Client: The target is a polymer-forming cytoskeletal protein from Alphaproteobacteria.

Target sequence: MKPVSHTNRLNVGKNVKLKGGVITCDILSVEGKIEASLPSASEIEIGSGGYFKGKAKVTNADISGDFEGELQVKDVLTIRKGGVVSGTVRYGKIVIESGGKISGDMQSFDSMESGR

Starting antibody Fv, numbered sequentially along each chain: VH: QVQLTESGPGLVAPSQSLSITCTVSGFSLTSRRVHWVRQPPGKGLEWLVVIWGDGTTDYNSALKSRLSISKDNSKSQVFLKMNSLQTDDTAMYYCARGREMDYWGQGTTLTVSS VL: DIELTQSPATLSVTPGDSVSLSCRASQSVKNGVHWYQQKSHESPRLLIKYASTLESGIPSRFSGSGSGTDFTLSINSVETEDFGMYFCQQDFSFESTFGGGTKLEIK

Backbone model:
Amino acid sequence: MKPVSHTNRLNVGKNVKLKGGVITCDILSVEGKIEASLPSASEIEIGSGGYFKGKAKVTNADISGDFEGELQVKDVLTIRKGGVVSGTVRYGKIVIESGGKISGDMQSFDSMESGR
Amino acid sequence: QVQLTESGPGLVAPSQSLSITCTVSGFSLTSRRVHWVRQPPGKGLEWLVVIWGDGTTDYNSALKSRLSISKDNSKSQVFLKMNSLQTDDTAMYYCARGREMDYWGQGTTLTVSS
Amino acid sequence: DIELTQSPATLSVTPGDSVSLSCRASQSVKNGVHWYQQKSHESPRLLIKYASTLESGIPSRFSGSGSGTDFTLSINSVETEDFGMYFCQQDFSFESTFGGGTKLEIK
Repeated sequence: MKPVSHTNRLNVGKNVKLKGGVITCDILSVEGKIEASLPSASEIEIGSGGYFKGKAKVTNADISGDFEGELQVKDVLTIRKGGVVSGTVRYGKIVIESGGKISGDMQSFDSMESGR
Repeated sequence: QVQLTESGPGLVAPSQSLSITCTVSGFSLTSRRVHWVRQPPGKGLEWLVVIWGDGTTDYNSALKSRLSISKDNSKSQVFLKMNSLQTDDTAMYYCARGREMDYWGQGTTLTVSS
Repeated sequence: DIELTQSPATLSVTPGDSVSLSCRASQSVKNGVHWYQQKSHESPRLLIKYASTLESGIPSRFSGSGSGTDFTLSINSVETEDFGMYFCQQDFSFESTFGGGTKLEIK
């Protein structure tokens, strides 16, 4: 397995608050509070105590804090213990660990029907 | 068995619009996404657009202003529309199913010529 | 968008040779690469999914490897039916892309 050749990563630290704007990066890691638009990224990670409000369109999401708004996850949305996702949510596959919560308008992009 | 079949106009004049249909069988359009992919004569494959089971769409950003995709789940049909055709839009147009495109139609040829 | 660069553009071989085809992504796509074969006048055919998983019905002489940005399709002992075009595709981002293709031709 070869390493990633380059990755543009933005980390939003625990005591940081950001409001407004459009974020362009490959990985967004949120420990603080942010209200923004993430129109395309490989991954969003929201740590425990982290908060993202707005729109995010990502391939994978790992949520231990709060997400509020519109979330599209092409592949896997993982909601960890303490994680809360609310709003309009679309995903390829969802994994909700014990203690994770999701509410609102949620649906997989493709239905998962056996034997078709 | 899974099948996809494209049908379209064949020959279209420049500046007009393309409308082509992918008719599917053997699976539900709500369970699997469908892509459109084109191939100009003698050239490679170009991904155009996808419509997902839930109706979400994503487009090739270079062509997004000229493309639209829709579907009728009950008729098992996916529709591709492309506006403002030029001669370099001449290609074979395929529809293909699924995340990893495991089934393809036979393709339909579009020629854009005056 | 994510660019895929396939090399070589053309690979001329004798049946029985073993070959490797390269696909390089402009940024990490993890294992989100699929490989397709296209023979003259045919639709593409899925060979390898998720970098290394062989599609059902594909001969075991085909294999795939790689992750991140560098991917390889290998054909162990090329047979006459293997000549044609080979394309890689990334399906990691919402906007999917294909590589430019490698033509495998008889020497």

Consultant: All structures and outcomes here are computed predictions, not measurements.

Client: The first mutant changes light-chain Gly32 to Lys. This CDR-L1 glycine has no steady target contact. Does the mutant hold on as well as before?

Consultant: Yes, and it is predicted to hold even better. Lys32 forms a salt bridge with target Asp75, which heavy-chain Arg99 gives up. The lysine is probably better placed to meet that charge. This becomes the parent sequence.

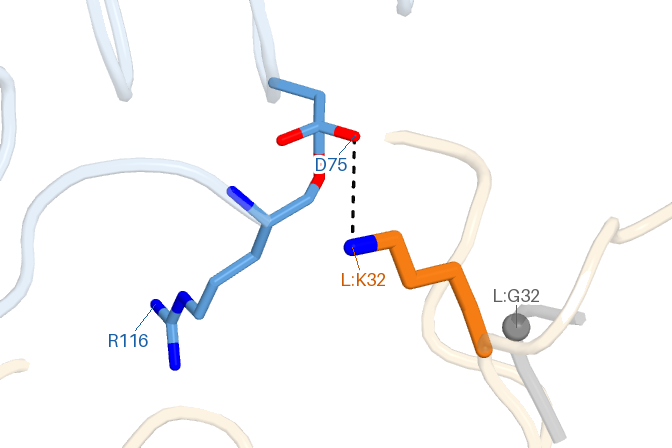
Light-chain Gly32 to Lys, with the old residue gray, the new one orange, and target Asp75 and Arg116 blue. The close-ups each come from a single predicted structure, whose polar contacts are dashed; a bond that most other predictions lack is treated as absent in the text.

Client: Next are heavy-chain Thr57 to Asn, light-chain Asp91 to Gly and light-chain Phe94 to Val. Thr57 grazes target Lys57. In CDR-L3, Asp91 salt-bridges target Lys74, while Phe94 packs against target Lys57, Val58, Gln72, Lys74 and Phe109. Is this a stronger binder?

Consultant: No, it is predicted to be far weaker, with no reliable docked structure. Losing both a charge pair and an aromatic ring may explain that, though the edits cannot be separated.

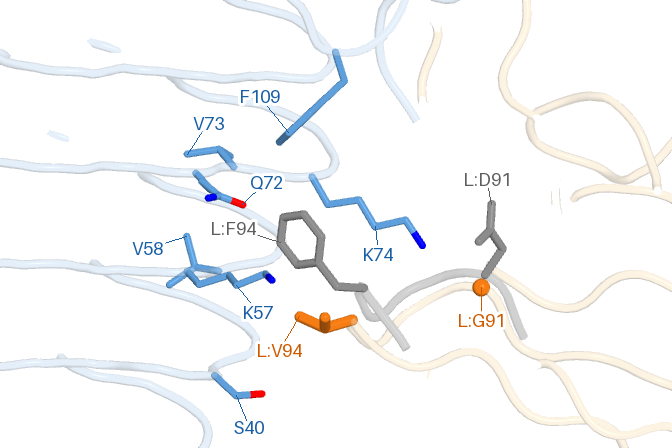
Light-chain Phe94 to Val and Asp91 to Gly, overlaid on the parent pose near target Lys57, Lys74 and Phe109.

Client: Take heavy-chain Ser31 to Val, heavy-chain Arg33 to Lys and light-chain Asp91 to Ala. In CDR-H1, Ser31 contacts target Met112, and Arg33 salt-bridges target Asp110 and Glu113. Asp91 pairs with target Lys74. Does the binder attach better?

Consultant: No, it attaches far less well in the prediction, and its placement is uncertain. Removing Asp91's charge is one suspect among three edits.

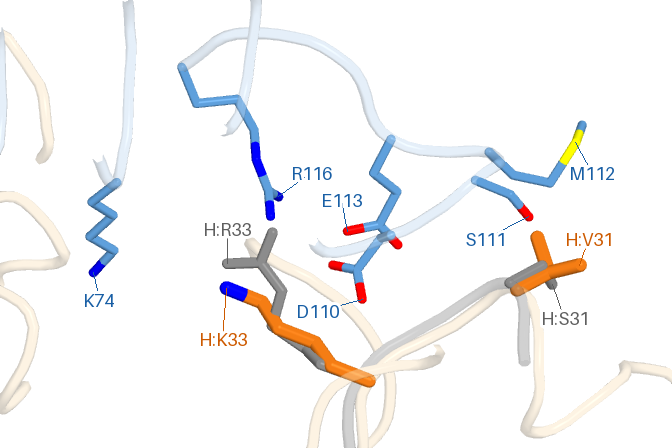
Heavy-chain Arg33 to Lys and Ser31 to Val, overlaid on the parent pose near target Asp110, Met112 and Glu113.

Client: In CDR-H2, heavy-chain Gly53 hydrogen-bonds through its backbone to target Phe109 and Asp110. In CDR-H3, Arg99 lies against target Glu113 and Arg116, and light-chain Phe94 sits by target Val58. True or false: Gly53 to Ser, Arg99 to Leu and Phe94 to Tyr together boost affinity.

Consultant: False; predicted affinity drops sharply. Ser53 still bonds to both partners, but Leu99 only brushes the target. Tyr94 hydrogen-bonds to the target backbone at Val58, Gln72 and Lys74, yet stops packing against Phe109. The new bonds may not repay the lost packing.

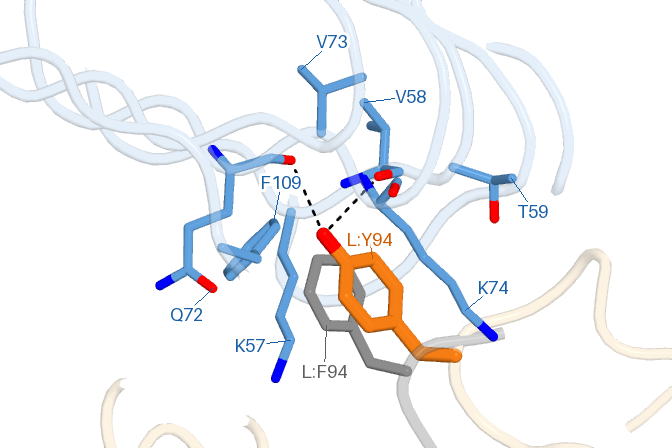
Light-chain Phe94 to Tyr, with target Lys57, Val58, Gln72, Lys74 and Phe109.

Client: Does light-chain Phe94 to Glu alone, replacing the ring between target Lys57 and Lys74, raise, lower or preserve binding?

Consultant: It greatly lowers predicted binding, leaving no trustworthy pose. Despite their positive tips, those lysines have long hydrocarbon stems, which probably favor a ring over an acid.

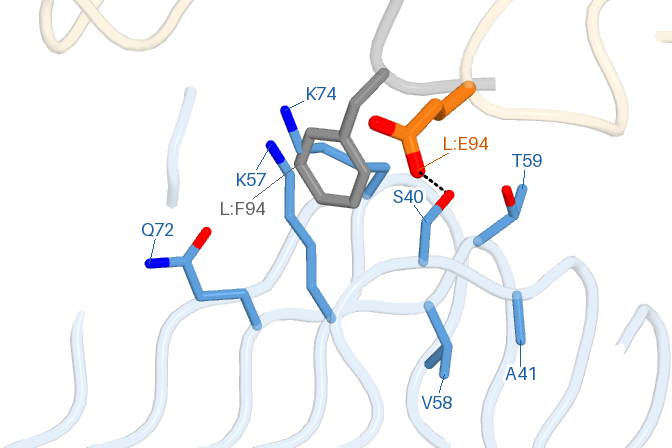
Light-chain Phe94 to Glu, with target Lys57, Val58, Gln72 and Lys74.

Client: Consider heavy-chain Gly53 to Tyr, heavy-chain Arg99 to Gly and light-chain Ser93 to Asn. Gly53 bonds to target Phe109 and Asp110, Arg99 to target Glu113, and Ser93's backbone to target Lys74. Do these edits strengthen binding?

Consultant: No, modelled binding gets much weaker, with no convincing arrangement. Tyrosine could crowd the close backbone contact, though the other edits may contribute.

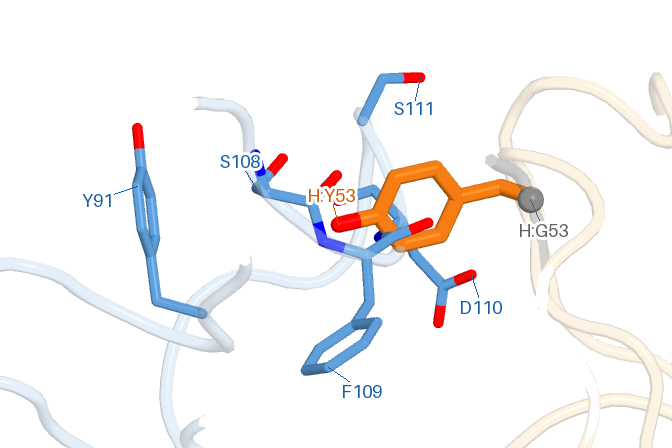
Heavy-chain Gly53 to Tyr, overlaid on the parent pose near target Phe109, Asp110 and Ser111.

Client: Light-chain Lys32 to Asn replaces the salt-bridge partner of target Asp75. Does this mutant hold on as well as before?

Consultant: No, it is expected to hold less well. Asn32 hardly reaches Asp75, and heavy-chain contacts with target Met112 and Glu113 also go. The lysine's length and charge both seem useful.

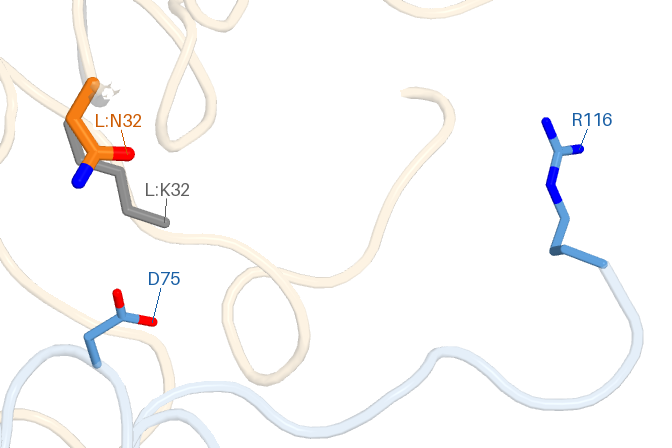
Light-chain Lys32 to Asn, with target Asp75 and Arg116.

Client: Now take light-chain Lys32 to Tyr, Tyr50 to Arg and Asp91 to Tyr. The old residues contact target Asp75, Arg116 and Lys74, respectively. Is this a stronger binder?

Consultant: No, it is predicted to be much weaker and has no dependable pose. Two salt bridges are removed and a positive charge is introduced near target Arg116, any of which could hurt.

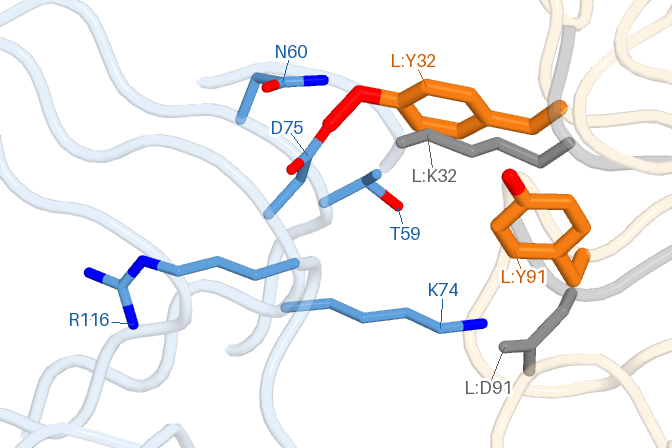
Light-chain Lys32 to Tyr and Asp91 to Tyr, with target Lys74, Asp75 and Arg116.

Client: Heavy-chain Gly53 to Asp adds a side chain where the backbone meets target Phe109 and Asp110. Does the binder attach better?

Consultant: No, the model has it attaching less well. Asp53 sits near Asp110's like charge and loses the glycine's hydrogen bonds, while heavy-chain Asp54 and Thr56 let go of target Phe109. Repulsion probably displaces the loop.

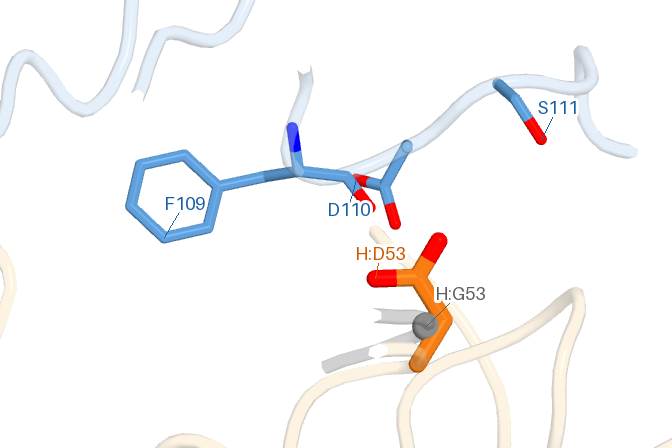
Heavy-chain Gly53 to Asp, with target Phe109, Asp110 and Ser111.

Client: True or false: light-chain Asp91 to Asn, neutralizing the salt-bridge partner of target Lys74, boosts affinity.

Consultant: False; computed affinity goes down. Asn91 hydrogen-bonds to Lys74 through both backbone and side chain, and light-chain Gln27 loses a bond to target Ser42. With the shape so similar, the missing charge is the likely cause.

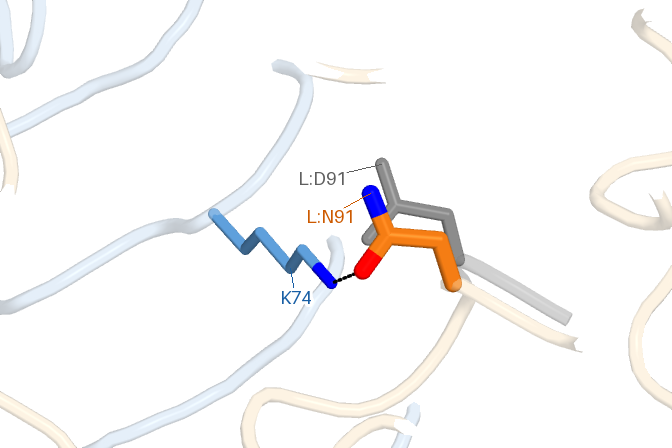
Light-chain Asp91 to Asn, with target Lys74.

Client: Heavy-chain Asp54 salt-bridges target Arg90 and meets target Phe109 through packing and a backbone bond. Does Asp54 to Met raise, lower or preserve binding?

Consultant: It raises predicted binding. Met54 keeps the backbone bond and packs against target Arg90, Gln107 and Phe109. Heavy-chain Ser31 gains a backbone bond to target Ser111, while Thr56 leaves Phe109. Broader nonpolar contact apparently outweighs the salt bridge. This is the new parent sequence.

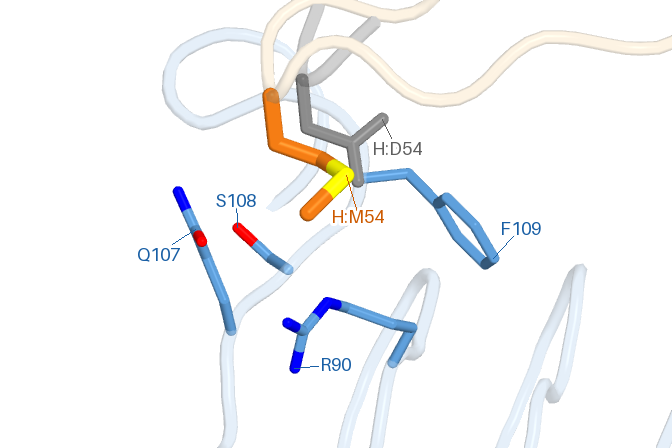
Heavy-chain Asp54 to Met, with target Arg90, Gln107 and Phe109.

Client: Next come heavy-chain Ser31 to His, Met54 to Gln and Gly98 to Lys. Ser31 bonds to the backbone of target Ser111 and Met112, Met54 covers target Arg90, Gln107 and Phe109, and Gly98 grazes target Glu113. Do these strengthen binding?

Consultant: No, predicted binding gets far weaker. His31 loses the Met112 backbone bond, Gln54 keeps the packing and hydrogen-bonds to Arg90, and Lys98 brushes target Gly115 and Arg116. These contacts do not explain so large a drop.

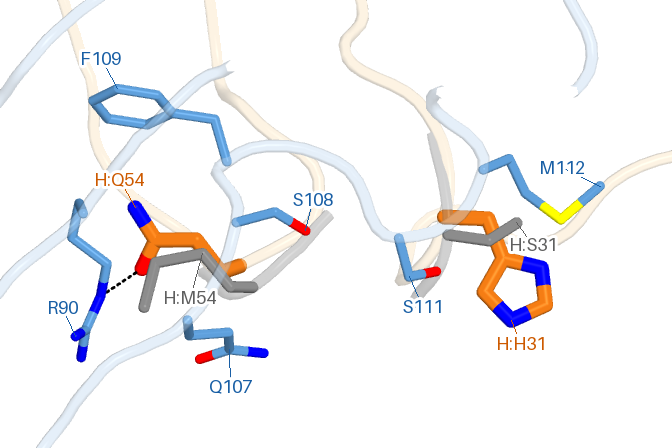
Heavy-chain Met54 to Gln and Ser31 to His, with target Arg90, Gln107, Phe109 and Met112.

Client: Light-chain Gln27, in CDR-L1, only skims target Asp26 and Ser42. Does the Gln27 to Phe mutant hold on as well?

Consultant: Yes, about as well in the prediction. Phe27 packs against target Thr7, Asp26 and Ser42, and light-chain Arg24 reaches target Met1. These contacts may be too peripheral to matter, and the parent sequence keeps Gln27.

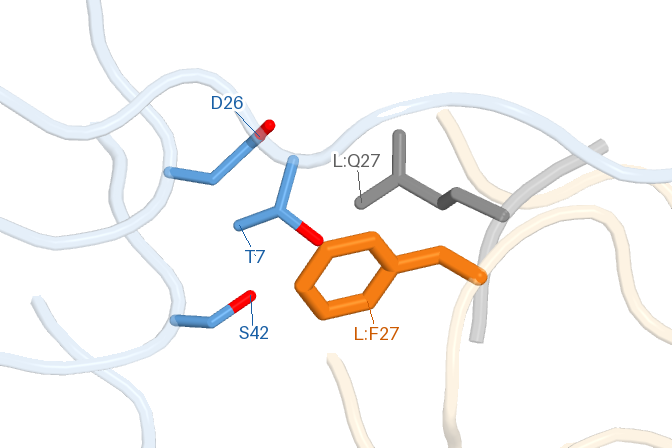
Light-chain Gln27 to Phe, with target Thr7, Asp26 and Ser42.

Client: Light-chain Asp91 to Ser shortens the residue that salt-bridges target Lys74. Is it a stronger binder?

Consultant: No, it is modelled as far weaker. Only the backbone bond to Lys74 survives, and heavy-chain Arg33 now lies near that lysine. The acid may have been offsetting both positive charges.

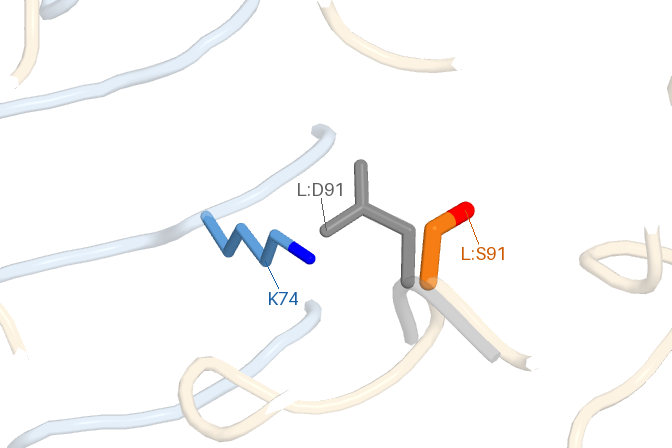
Light-chain Asp91 to Ser, with target Lys74.

Client: Take heavy-chain Arg99 to Thr, light-chain Lys32 to Asn and light-chain Phe92 to Thr. Arg99 bonds to target Glu113, Lys32 pairs with target Asp75, and Phe92 packs against target Ser42 and Thr59. Does the binder attach better?

Consultant: No, it is expected to attach less well. Thr99 just brushes target Ser114, Asn32 offers Asp75 only a hydrogen bond, and Thr92 keeps only a backbone bond to Thr59. The result fits Asn32's earlier showing, though all three shorter side chains may contribute.

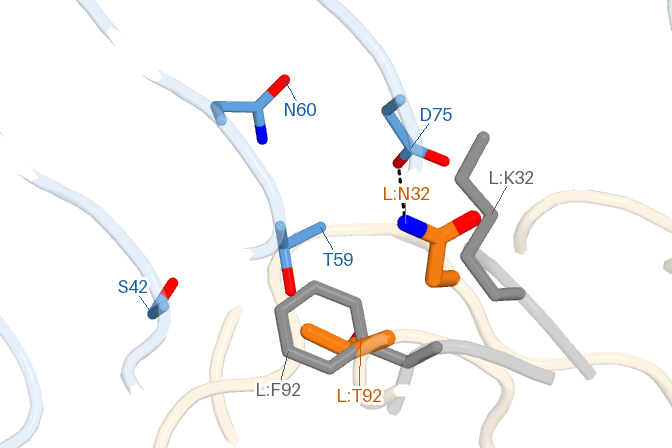
Light-chain Phe92 to Thr and Lys32 to Asn, with target Ser42, Thr59 and Asp75.

Client: Heavy-chain Ser31 contacts target Ser111 and Met112, heavy-chain Arg33 salt-bridges target Asp110, and light-chain Phe92 rests on target Ser42 and Thr59. True or false: Ser31 to Lys, Arg33 to Asn and Phe92 to His together boost affinity.

Consultant: True, predicted affinity goes up. Lys31 keeps the serine's contacts, Asn33 hydrogen-bonds to Asp110, and His92 bonds to Ser42 while still packing against Thr59. Heavy-chain Arg99 gains contact with target Lys74. Less positive charge at position 33, near that lysine, may help, but no edit is isolated. All three enter the parent sequence.

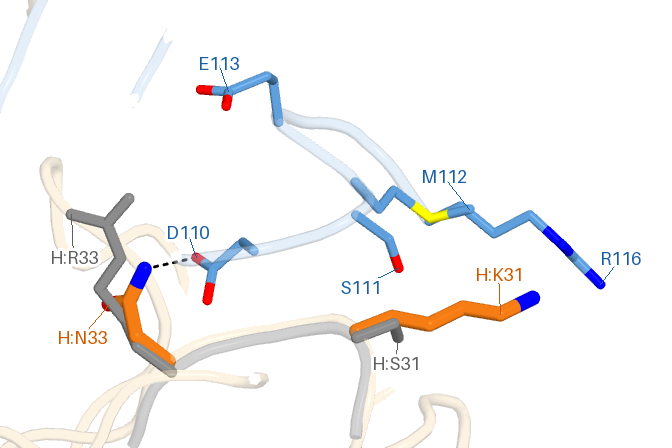
Heavy-chain Ser31 to Lys and Arg33 to Asn, with target Asp110, Ser111 and Met112.

Client: Light-chain Phe94 still packs against target Lys57, Val58, Gln72, Lys74 and Phe109. Does Phe94 to Asp raise, lower or preserve binding?

Consultant: It lowers predicted binding drastically, with no credible pose. A short acid probably leaves the site unfilled and is costly to take out of water.

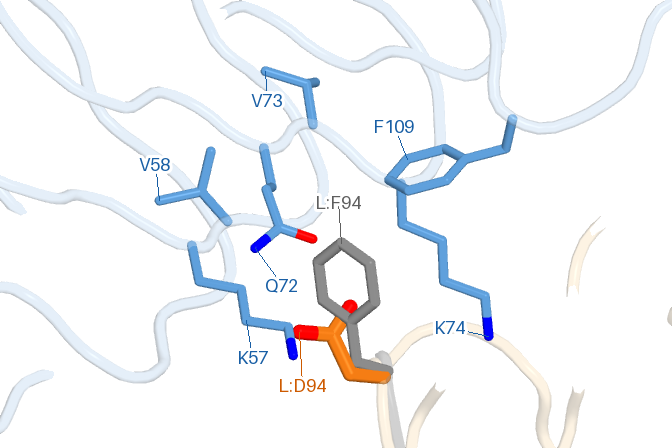
Light-chain Phe94 to Asp, overlaid on the parent pose near target Lys57, Val58, Lys74 and Phe109.

Client: Does light-chain Phe94 to Glu, replacing that same ring with a longer acid, strengthen binding in this parent sequence?

Consultant: No, computed binding is again much weaker and the pose unresolved. The edits gained elsewhere apparently cannot make up for the ring.

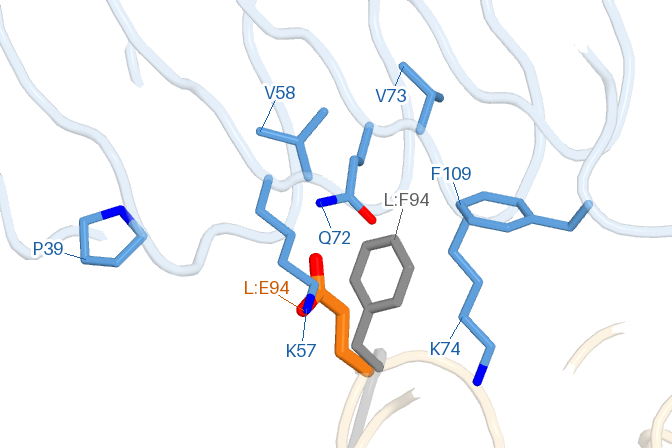
Light-chain Phe94 to Glu, overlaid on the parent pose near target Lys57, Val58, Lys74 and Phe109.

Client: Which design is best overall?

Consultant: The current parent sequence, whose predicted binding is far better than the start's, with a confidently modelled interface. It carries heavy-chain Ser31 to Lys, Arg33 to Asn and Asp54 to Met, plus light-chain Gly32 to Lys and Phe92 to His.

Its sequence is: VH: QVQLTESGPGLVAPSQSLSITCTVSGFSLTKRNVHWVRQPPGKGLEWLVVIWGMGTTDYNSALKSRLSISKDNSKSQVFLKMNSLQTDDTAMYYCARGREMDYWGQGTTLTVSS VL: DIELTQSPATLSVTPGDSVSLSCRASQSVKNKVHWYQQKSHESPRLLIKYASTLESGIPSRFSGSGSGTDFTLSINSVETEDFGMYFCQQDHSFESTFGGGTKLEIK

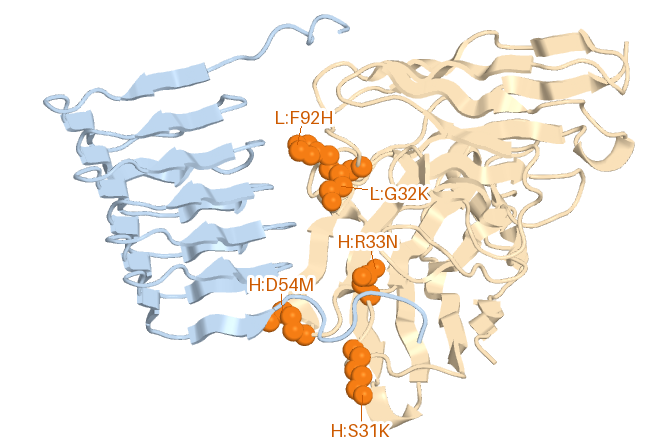
The whole final complex, with the target pale blue, the binder pale orange and side chains that differ from the start as orange spheres.

Client: What does this target want from a binder?

Consultant: The predictions favor a light chain built around target Lys74 and Asp75. That means phenylalanine at 94 for the site lined by target Lys57, Val58, Lys74 and Phe109, lysine at 32 for Asp75, and aspartate at 91 beside Lys74, although the final model shows only that aspartate's backbone bond.

In the heavy chain, they favor glycine at 53 for close backbone pairing with target Phe109, and methionine at 54 to cover target Arg90, Gln107 and Phe109. Heavy-chain Lys31 and Asn33 along the target's Asp110 to Met112 stretch, with light-chain His92 by target Ser42, are supported only as a set.

They disfavor acids at light-chain 94 or heavy-chain 53, and neutral replacements for light-chain Asp91 or Lys32. Extra packing at light-chain 27 brings no predicted gain.